A nanobody against a Cetobacterium rhodanese-related sulfurtransferase

The starting design is a nanobody that sits against a rhodanese-related sulfurtransferase from Cetobacterium, using both its CDR loops and one face of its framework. All structures and effects described here are computed, with outcomes drawn from comparisons of predicted interfaces rather than from measurement.

Target sequence: MIIEIGKEKALELLNNHQIMVIDARSAEEVEESETLTEDTINLTTEDKNHFDMMVNMLPKDVEYLIYSNNGISSLRLARTLEELGFERIYNLTDGIENFNVEMGS

Starting nanobody: QVQLQESGGGLVQAGGSLRLSCAASGSDFSIKRFGWYRQAPGKLRELVAAIRSDDSTSYADSVKGRFTISRDNAKNTVYLQMNSLKAEDTAVYYCNAFVSPPRRTSPYWGQGTQVTVSS

Here is the predicted structure of the unmutated complex.
């Protein structure tokens, strides 16, 4: 199941520490940018060997929060993971770009 | 590569206590975070407690005040002290570690240990 969410729901999920976080951006983008959390896992289909290894290591019965720059690449990844049996995925609809620049504080 | 081995699960009466252990072994690793997750039948796996390298901790609301996470860095071992156990604590408990080399943080998981709380 894929659930599209906004910033407020994503912050709620992050604050209770119950959610595993996936950054769907390229490895280079993640190295050059901040991630949502220290424990954020980088995962993209662009690196096939790493992707296959990580999918085998990741539990499919855990809730995931997935994001990219603007929510498009992360939704595509979420659909791929759902096909592979991942049970519950939250996609940050507007991505990290709007997460960091929106007025919330 | 990192391997995680849980121990300490079993059958315990409601109101009782149990202590889980998880030893990390392998080469060339640095652990950023240990965590304990649990999964009851038909449910998603949920985070129970986590401890980071700076000893900061977090707990699920359902276990606050009853469970305590701790670690022994010399042994690369994390513990979960579970007190005042309830039937709803019955689950498979999984050890988790986030490891940060060489380039990307990678999660590792144990195979799980069963905890059964009887009335």
């Amino acid at each position: 199941m894929i659930i599209e969410i906004g910033k407020e729901k994503a912050l709620e999920l992050l604050n209770n520490h119950q959610i595993m976080v996936i950054d769907a951006r390229s490895a280079e983008e993640v190295e050059e940018s901040e991630t949502l959390t220290e424990d954020t896992i980088n995962l993209t289909t662009e690196d096939k060997n790493h992707f296959d290894m990580m999918v085998n290591m990741l539990p499919k019965d855990v809730e995931y929060l997935i994001y990219s720059n603007n929510g498009i690449s992360s939704l595509r990844l979420a659909r791929t993971l759902e096909e592979l049996g991942f049970e519950r995925i939250y996609n940050l609809t507007d991505g990290i770009e709007n997460f960091n620049v929106e007025m919330g504080s | 590569q990192v391997q995680l081995q849980e121990s300490g699960g079993g059958l315990v009466q409601a109101g009782g206590s149990l202590r889980l252990s998880c030893a990390a072994s392998g080469s060339d690793f640095s652990i950023k975070r240990f965590g304990w997750y649990r999964q009851a039948p038909g449910k998603l796996r949920e985070l129970v407690a986590a401890i980071r390298s700076d000893d900061s901790t977090s707990y699920a609301d359902s276990v606050k005040g009853r469970f305590t996470i701790s670690r022994d860095n010399a042994k690369n071992t994390v513990y979960l002290q579970m007190n005042s156990l309830k039937a709803e604590d019955t689950a498979v408990y999984y050890c988790n570690a986030f490891v940060s080399p060489p380039r990307r943080t990678s999660p590792y998981w144990g195979q799980g240990t069963q905890v059964t709380v009887s009335s």

Numbering runs sequentially along each chain, not by an antibody scheme. Nanobody Arg33 in CDR1 and Arg52 in CDR2 pair with an acidic target loop at Glu38 and Asp39. CDR3 lies across the target's Met20 and Ile41 and the helix carrying His50, Met54 and Met57, while the framework meets the loop around target Asp61. Each mutant is built on the best design so far, the incumbent, and compared with it.

The first mutant is F98A/R104H/P107L, all in CDR3. Phe98 rests on target Met20, Asp39 and Ile41; Arg104 engages Asn42, Asp47 and His50; Pro107 lies against Ile41 and Met54. In the model, the combination appears to impair binding severely. The mutant cannot be placed reliably, and the loss cannot be assigned to any one substitution.

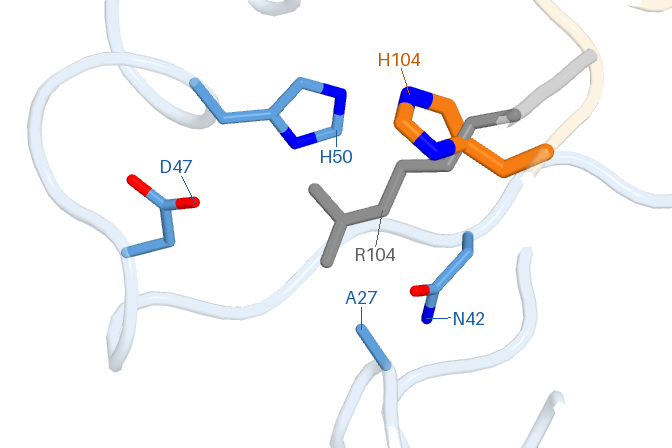
R104H near target Asn42, Asp47 and His50, with the old side chain gray, the new one orange and target residues blue. In every panel, a dashed line is a polar contact in that particular model; some don't hold up in repeat predictions, and the text doesn't count them.

R103Y replaces a CDR3 arginine that forms a salt bridge with target Glu31. Compared with the incumbent, it is predicted to preserve affinity. Tyr103 finds no lasting partner, so the bridge probably contributes little. The starting design stays.

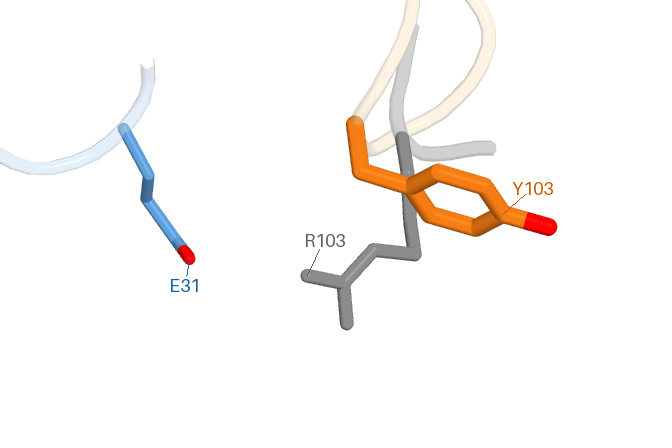
R103Y beside target Glu31.

F98H/T105L/P107V again alters Phe98 and Pro107, both packed against target Ile41, along with Thr105, which only grazes Thr40. It would seem to leave predicted affinity much lower. No dependable binding mode emerges. A more polar ring at 98 or the loss of proline's rigidity could be responsible.

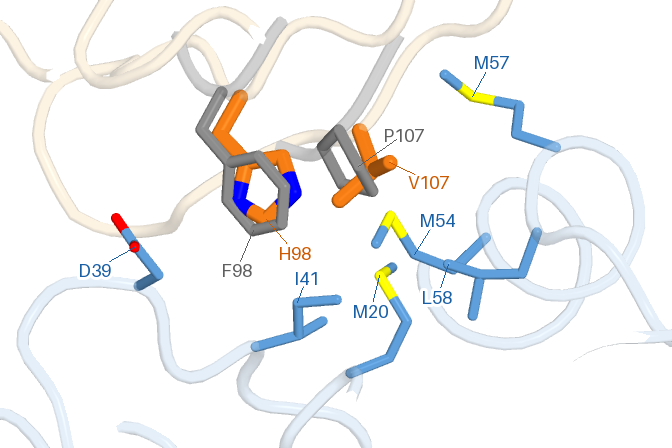
P107V and F98H among target Met20, Asp39, Ile41 and Met54.

R52D reverses the charge of the residue that bridges to target Glu38 and Asp39. As modeled, it appears to impair binding. The placement becomes uncertain, plausibly because a carboxylate now faces an acidic loop.

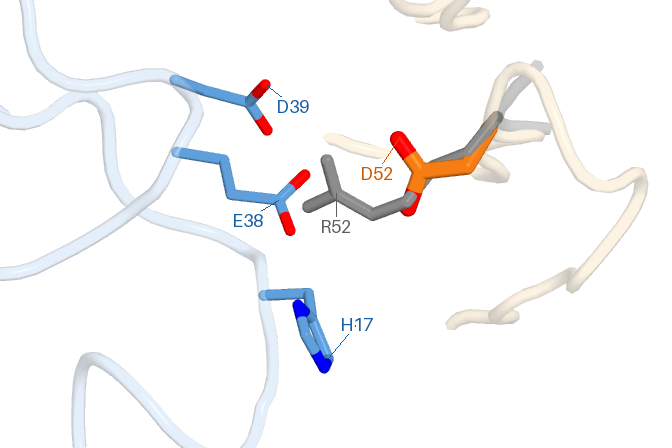
R52D, overlaid on the incumbent's pose, near target His17, Glu38 and Asp39.

D28T/R103G/R104L changes a CDR1 residue with no regular target contact and removes the arginines paired with target Glu31 and Asp47. Affinity is predicted to hold about level. Both salt bridges go, but Leu104 still leans on target His50 and nanobody Pro107 picks up target Leu58, which may compensate. The incumbent is unchanged.

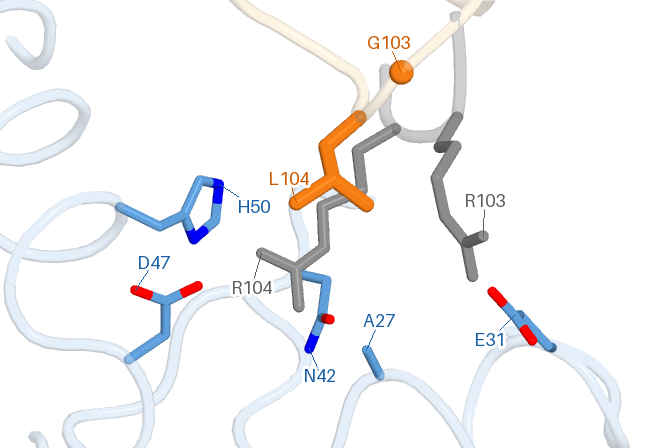
R104L and R103G near target Glu31, Asn42, Asp47 and His50.

P107I changes only the proline lying on target Ile41 and Met54. It would seem that this leaves modeled affinity lower. The complex is no longer predicted with confidence. Isoleucine is also nonpolar, so proline's compact shape or its restraint of the backbone is probably what matters.

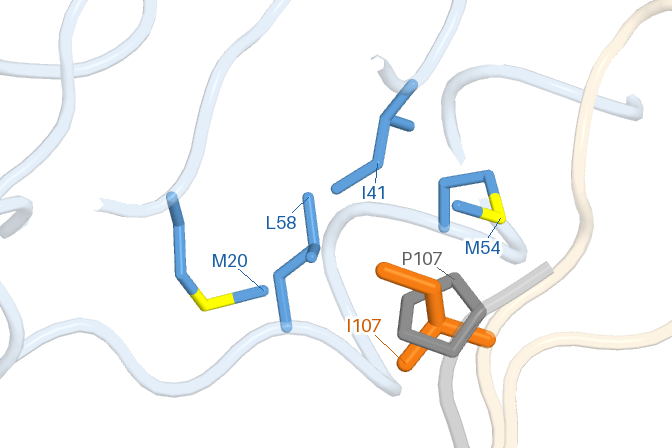
P107I among target Met20, Ile41, Met54 and Leu58.

R33K/R104I/P107D alters the partners of target Asp39 and Asp47, as well as the proline over Ile41 and Met54. The modeled mutant appears to bind far more weakly. No clear pose is found. Aspartate would suit that nonpolar patch poorly, though the other substitutions may share the blame.

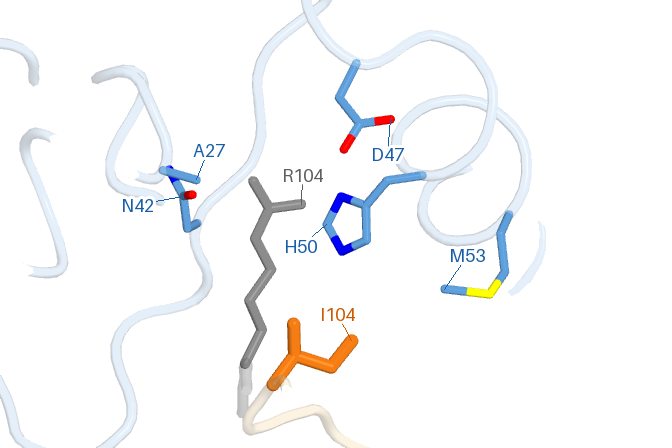
R104I, overlaid on the incumbent's pose, near target Asn42, Asp47, His50 and Met53.

S58T adds a methyl group to a CDR2 serine that has no consistent contact with the target. It is predicted to enhance affinity. Thr58 now packs against target Gln18, suggesting that the extra bulk closes a small gap. This mutant becomes the incumbent.

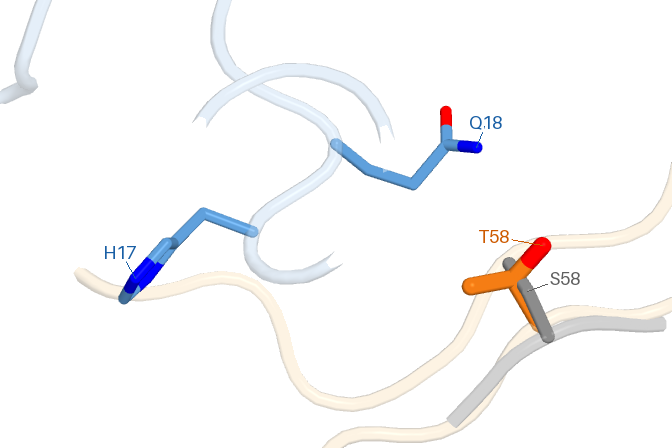
S58T beside target His17 and Gln18.

S106Y puts an aromatic ring on a CDR3 serine that likewise has no steady partner. It would seem to leave predicted affinity higher. Tyr106 settles on target His50, Met53 and Met54, probably covering nonpolar helix surface that serine could not reach. Elsewhere, nanobody Tyr37 gains contact with target Val62, and Arg33 sits less snugly on target Asp39 while keeping its salt bridge. The substitution is carried forward.

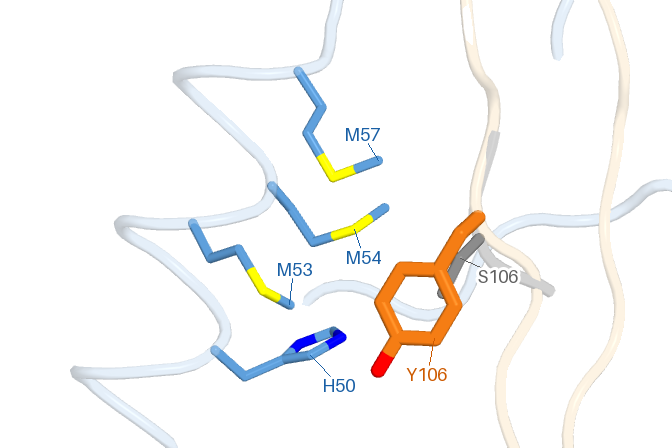
S106Y at target His50, Met53, Met54 and Met57.

T105M lengthens a residue that now brushes target Asp39, Thr40, Ile41 and Met54. In the model, binding appears essentially unaffected. Met105 also makes only glancing contact, and nanobody Lys32 loses its hydrogen bond to the backbone of target Glu38. The longer chain seems to find no firm seat here, and Thr105 stays.

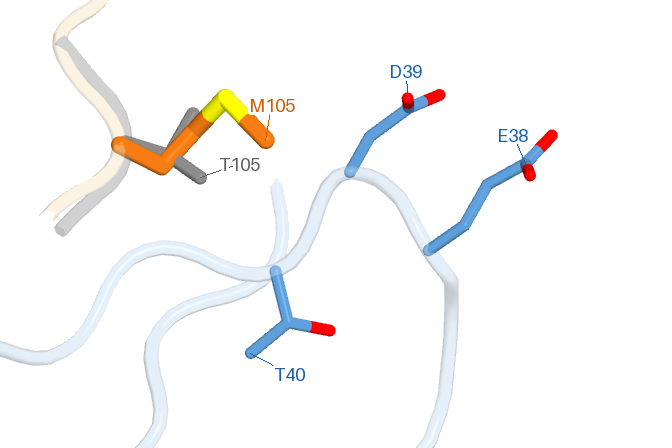
T105M near target Glu38, Asp39 and Thr40.

Y106R exchanges the ring on target His50, Met53 and Met54 for a flexible, charged chain. It is predicted to reduce affinity sharply. Arg106 keeps only Met53, and small contact gains by nanobody Lys32 and Pro107 do not make up the difference. The methionine-rich surface likely prefers a broad, uncharged partner.

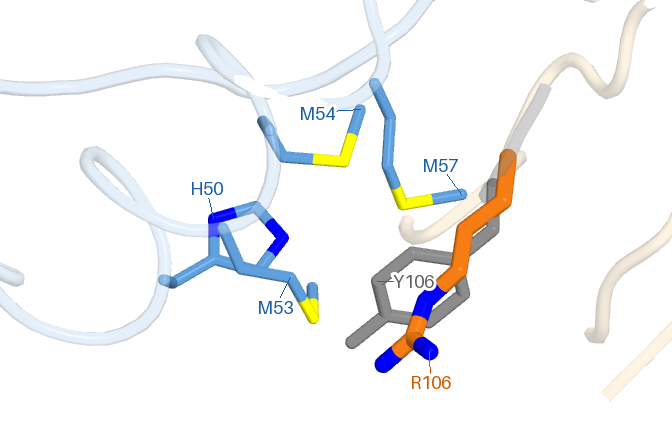
Y106R at target His50, Met53, Met54 and Met57.

F29S/T58E/T105I changes Phe29, which has no settled target contact, Thr58 on target Gln18, and the lightly touching Thr105. It would seem to leave computed affinity about where it was. Glu58 trades Gln18 for packing and a hydrogen bond with target His17, and Ile105 rests on Asp39. Gains and losses may cancel, and the mutant is not kept.

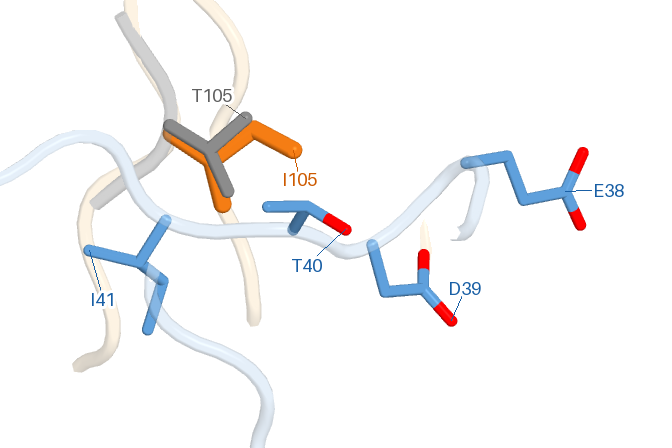
T105I near target Glu38, Asp39, Thr40 and Ile41.

R33N/T58F/R103I replaces the arginines bridging to target Asp39 and Glu31, plus the threonine on Gln18. As modeled, it appears to impair binding greatly. Asn33 offers Asp39 only a hydrogen bond, Phe58 still meets Gln18, and Ile103 has no stable contact. Since position 103 tolerated earlier changes, the lost charge at 33 or the bulk at 58 is the likelier cause.

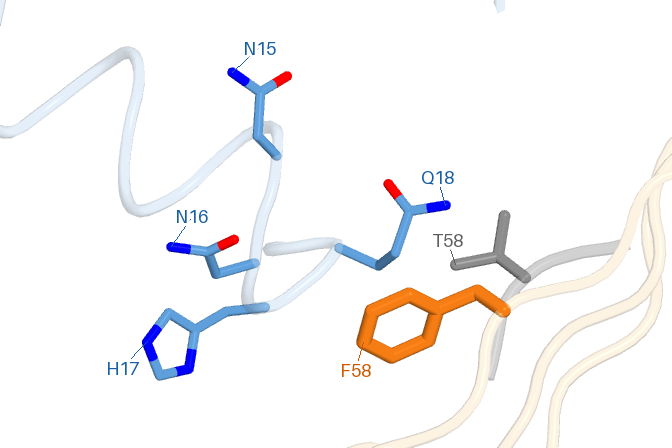
T58F near target Asn15, Asn16, His17 and Gln18.

Y108H alters the CDR3 tyrosine resting on target Met57. It is predicted to reduce affinity. His108 still touches Met57, so the contacts alone do not explain the drop; a smaller, more polar ring may cover methionine less well.

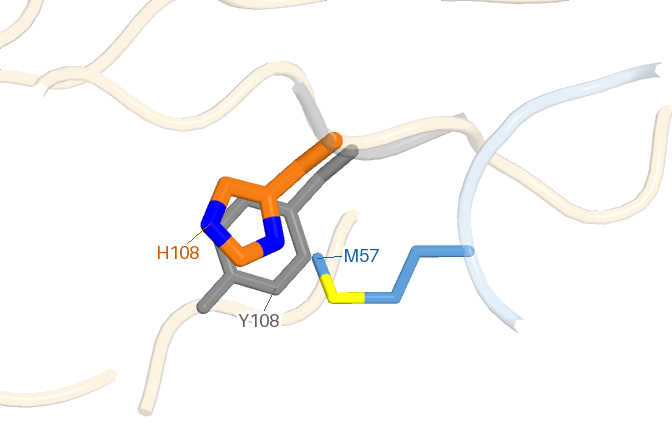
Y108H beside target Met57.

S30G/T58I/T105M changes Ser30, which has no regular target partner, Thr58 on target Gln18, and Thr105, which skims the stretch from Asp39 to Ile41. It would seem to leave predicted affinity higher. Ile58 keeps Gln18, and Met105 now packs properly on Asp39 and Ile41. Nanobody Pro107 gains target Met20, while Tyr37 loses target Val62. Better nonpolar packing is a plausible reason, but T105M alone was neutral and no single substitution can take the credit. All three enter the incumbent.

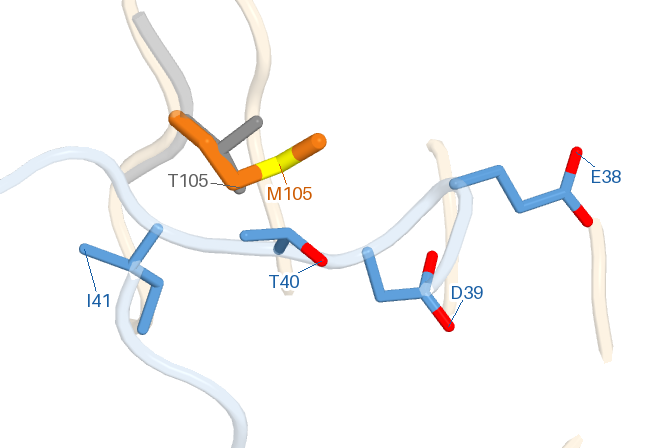
T105M by target Glu38, Asp39, Thr40 and Ile41.

R104L, on its own this time, removes the arginine that pairs with target Asp47 and lies on His50. In the model it appears to impair binding severely. Leu104 loses the salt bridge and scarcely reaches His50. The same substitution was tolerated alongside D28T/R103G in the starting design, so its cost evidently depends on context, perhaps on the neighboring Tyr106, which also uses His50.

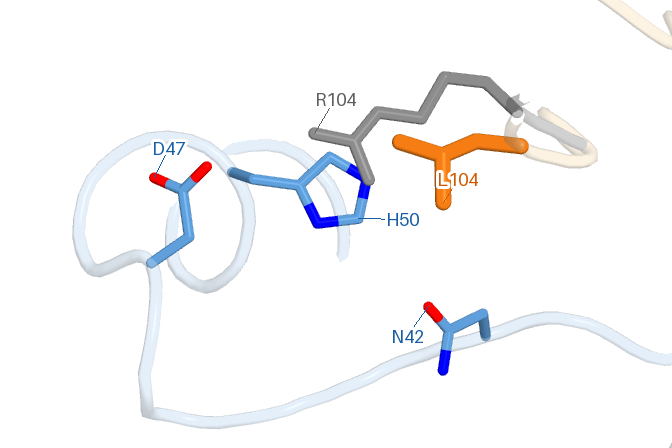
R104L near target Asn42, Asp47 and His50.

P101S replaces a CDR3 proline that makes no sustained target contact. It is predicted to preserve affinity. Ser101 is equally detached; nanobody Tyr37 regains target Val62 as Met105 loses target Ile41. This proline seems dispensable, but the incumbent stands.

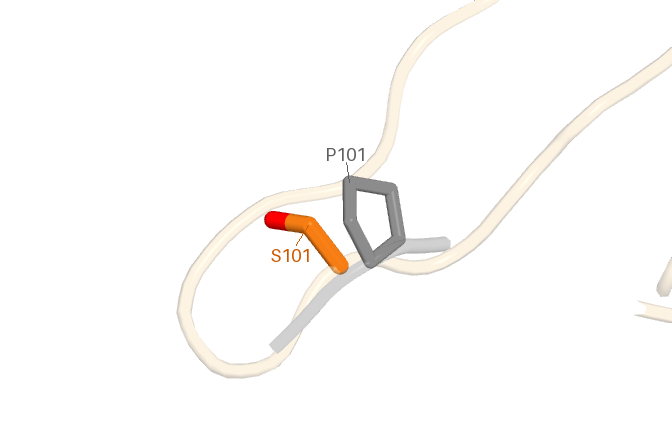
P101S, with no target residue close enough to be drawn.

The best design overall carries S30G/S58I/T105M/S106Y. Its predicted binding is far better than that of the starting design, although the modeled interface is only moderately confident.

Final nanobody: QVQLQESGGGLVQAGGSLRLSCAASGSDFGIKRFGWYRQAPGKLRELVAAIRSDDSTIYADSVKGRFTISRDNAKNTVYLQMNSLKAEDTAVYYCNAFVSPPRRMYPYWGQGTQVTVSS

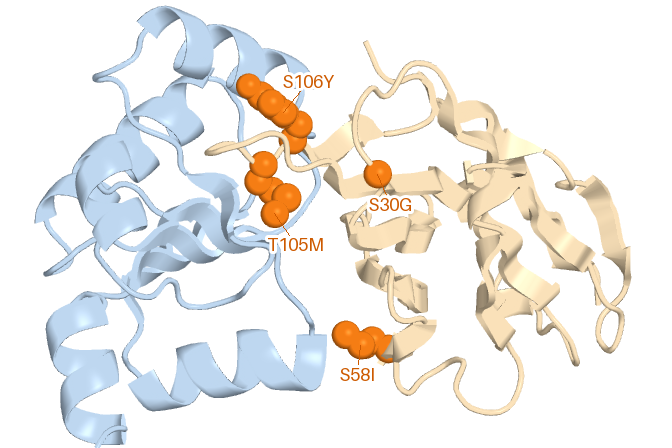
The final complex, with the target pale blue, the nanobody pale orange and side chains that differ from the start as orange spheres.

For this target, the predictions favor a CDR3 that covers the methionine-rich surface with nonpolar and aromatic side chains: Tyr106 on target His50, Met53, Met54 and Met57, Tyr108 on Met57, and Pro107 on Met20 and Ile41. Phe98 adjoins that patch and is worth retaining, though it was never changed alone. Around the edge, they favor Arg52 at target Glu38 and Asp39, probably Arg33 at Asp39, and Arg104 at Asp47, at least in the later design. A β-branched residue at nanobody position 58 suits target Gln18, and Met105 helps, if at all, only in combination.

Nanobody positions 101 and 103 look permissive. The framework contacts, Gln39, Leu44 and Arg45 around target Asp61 and Trp109 on target Met20 and Pro59, persist but are untested. The predictions argue against an acid at 52, arginine at 106, histidine at 108, and giving up the proline at 107.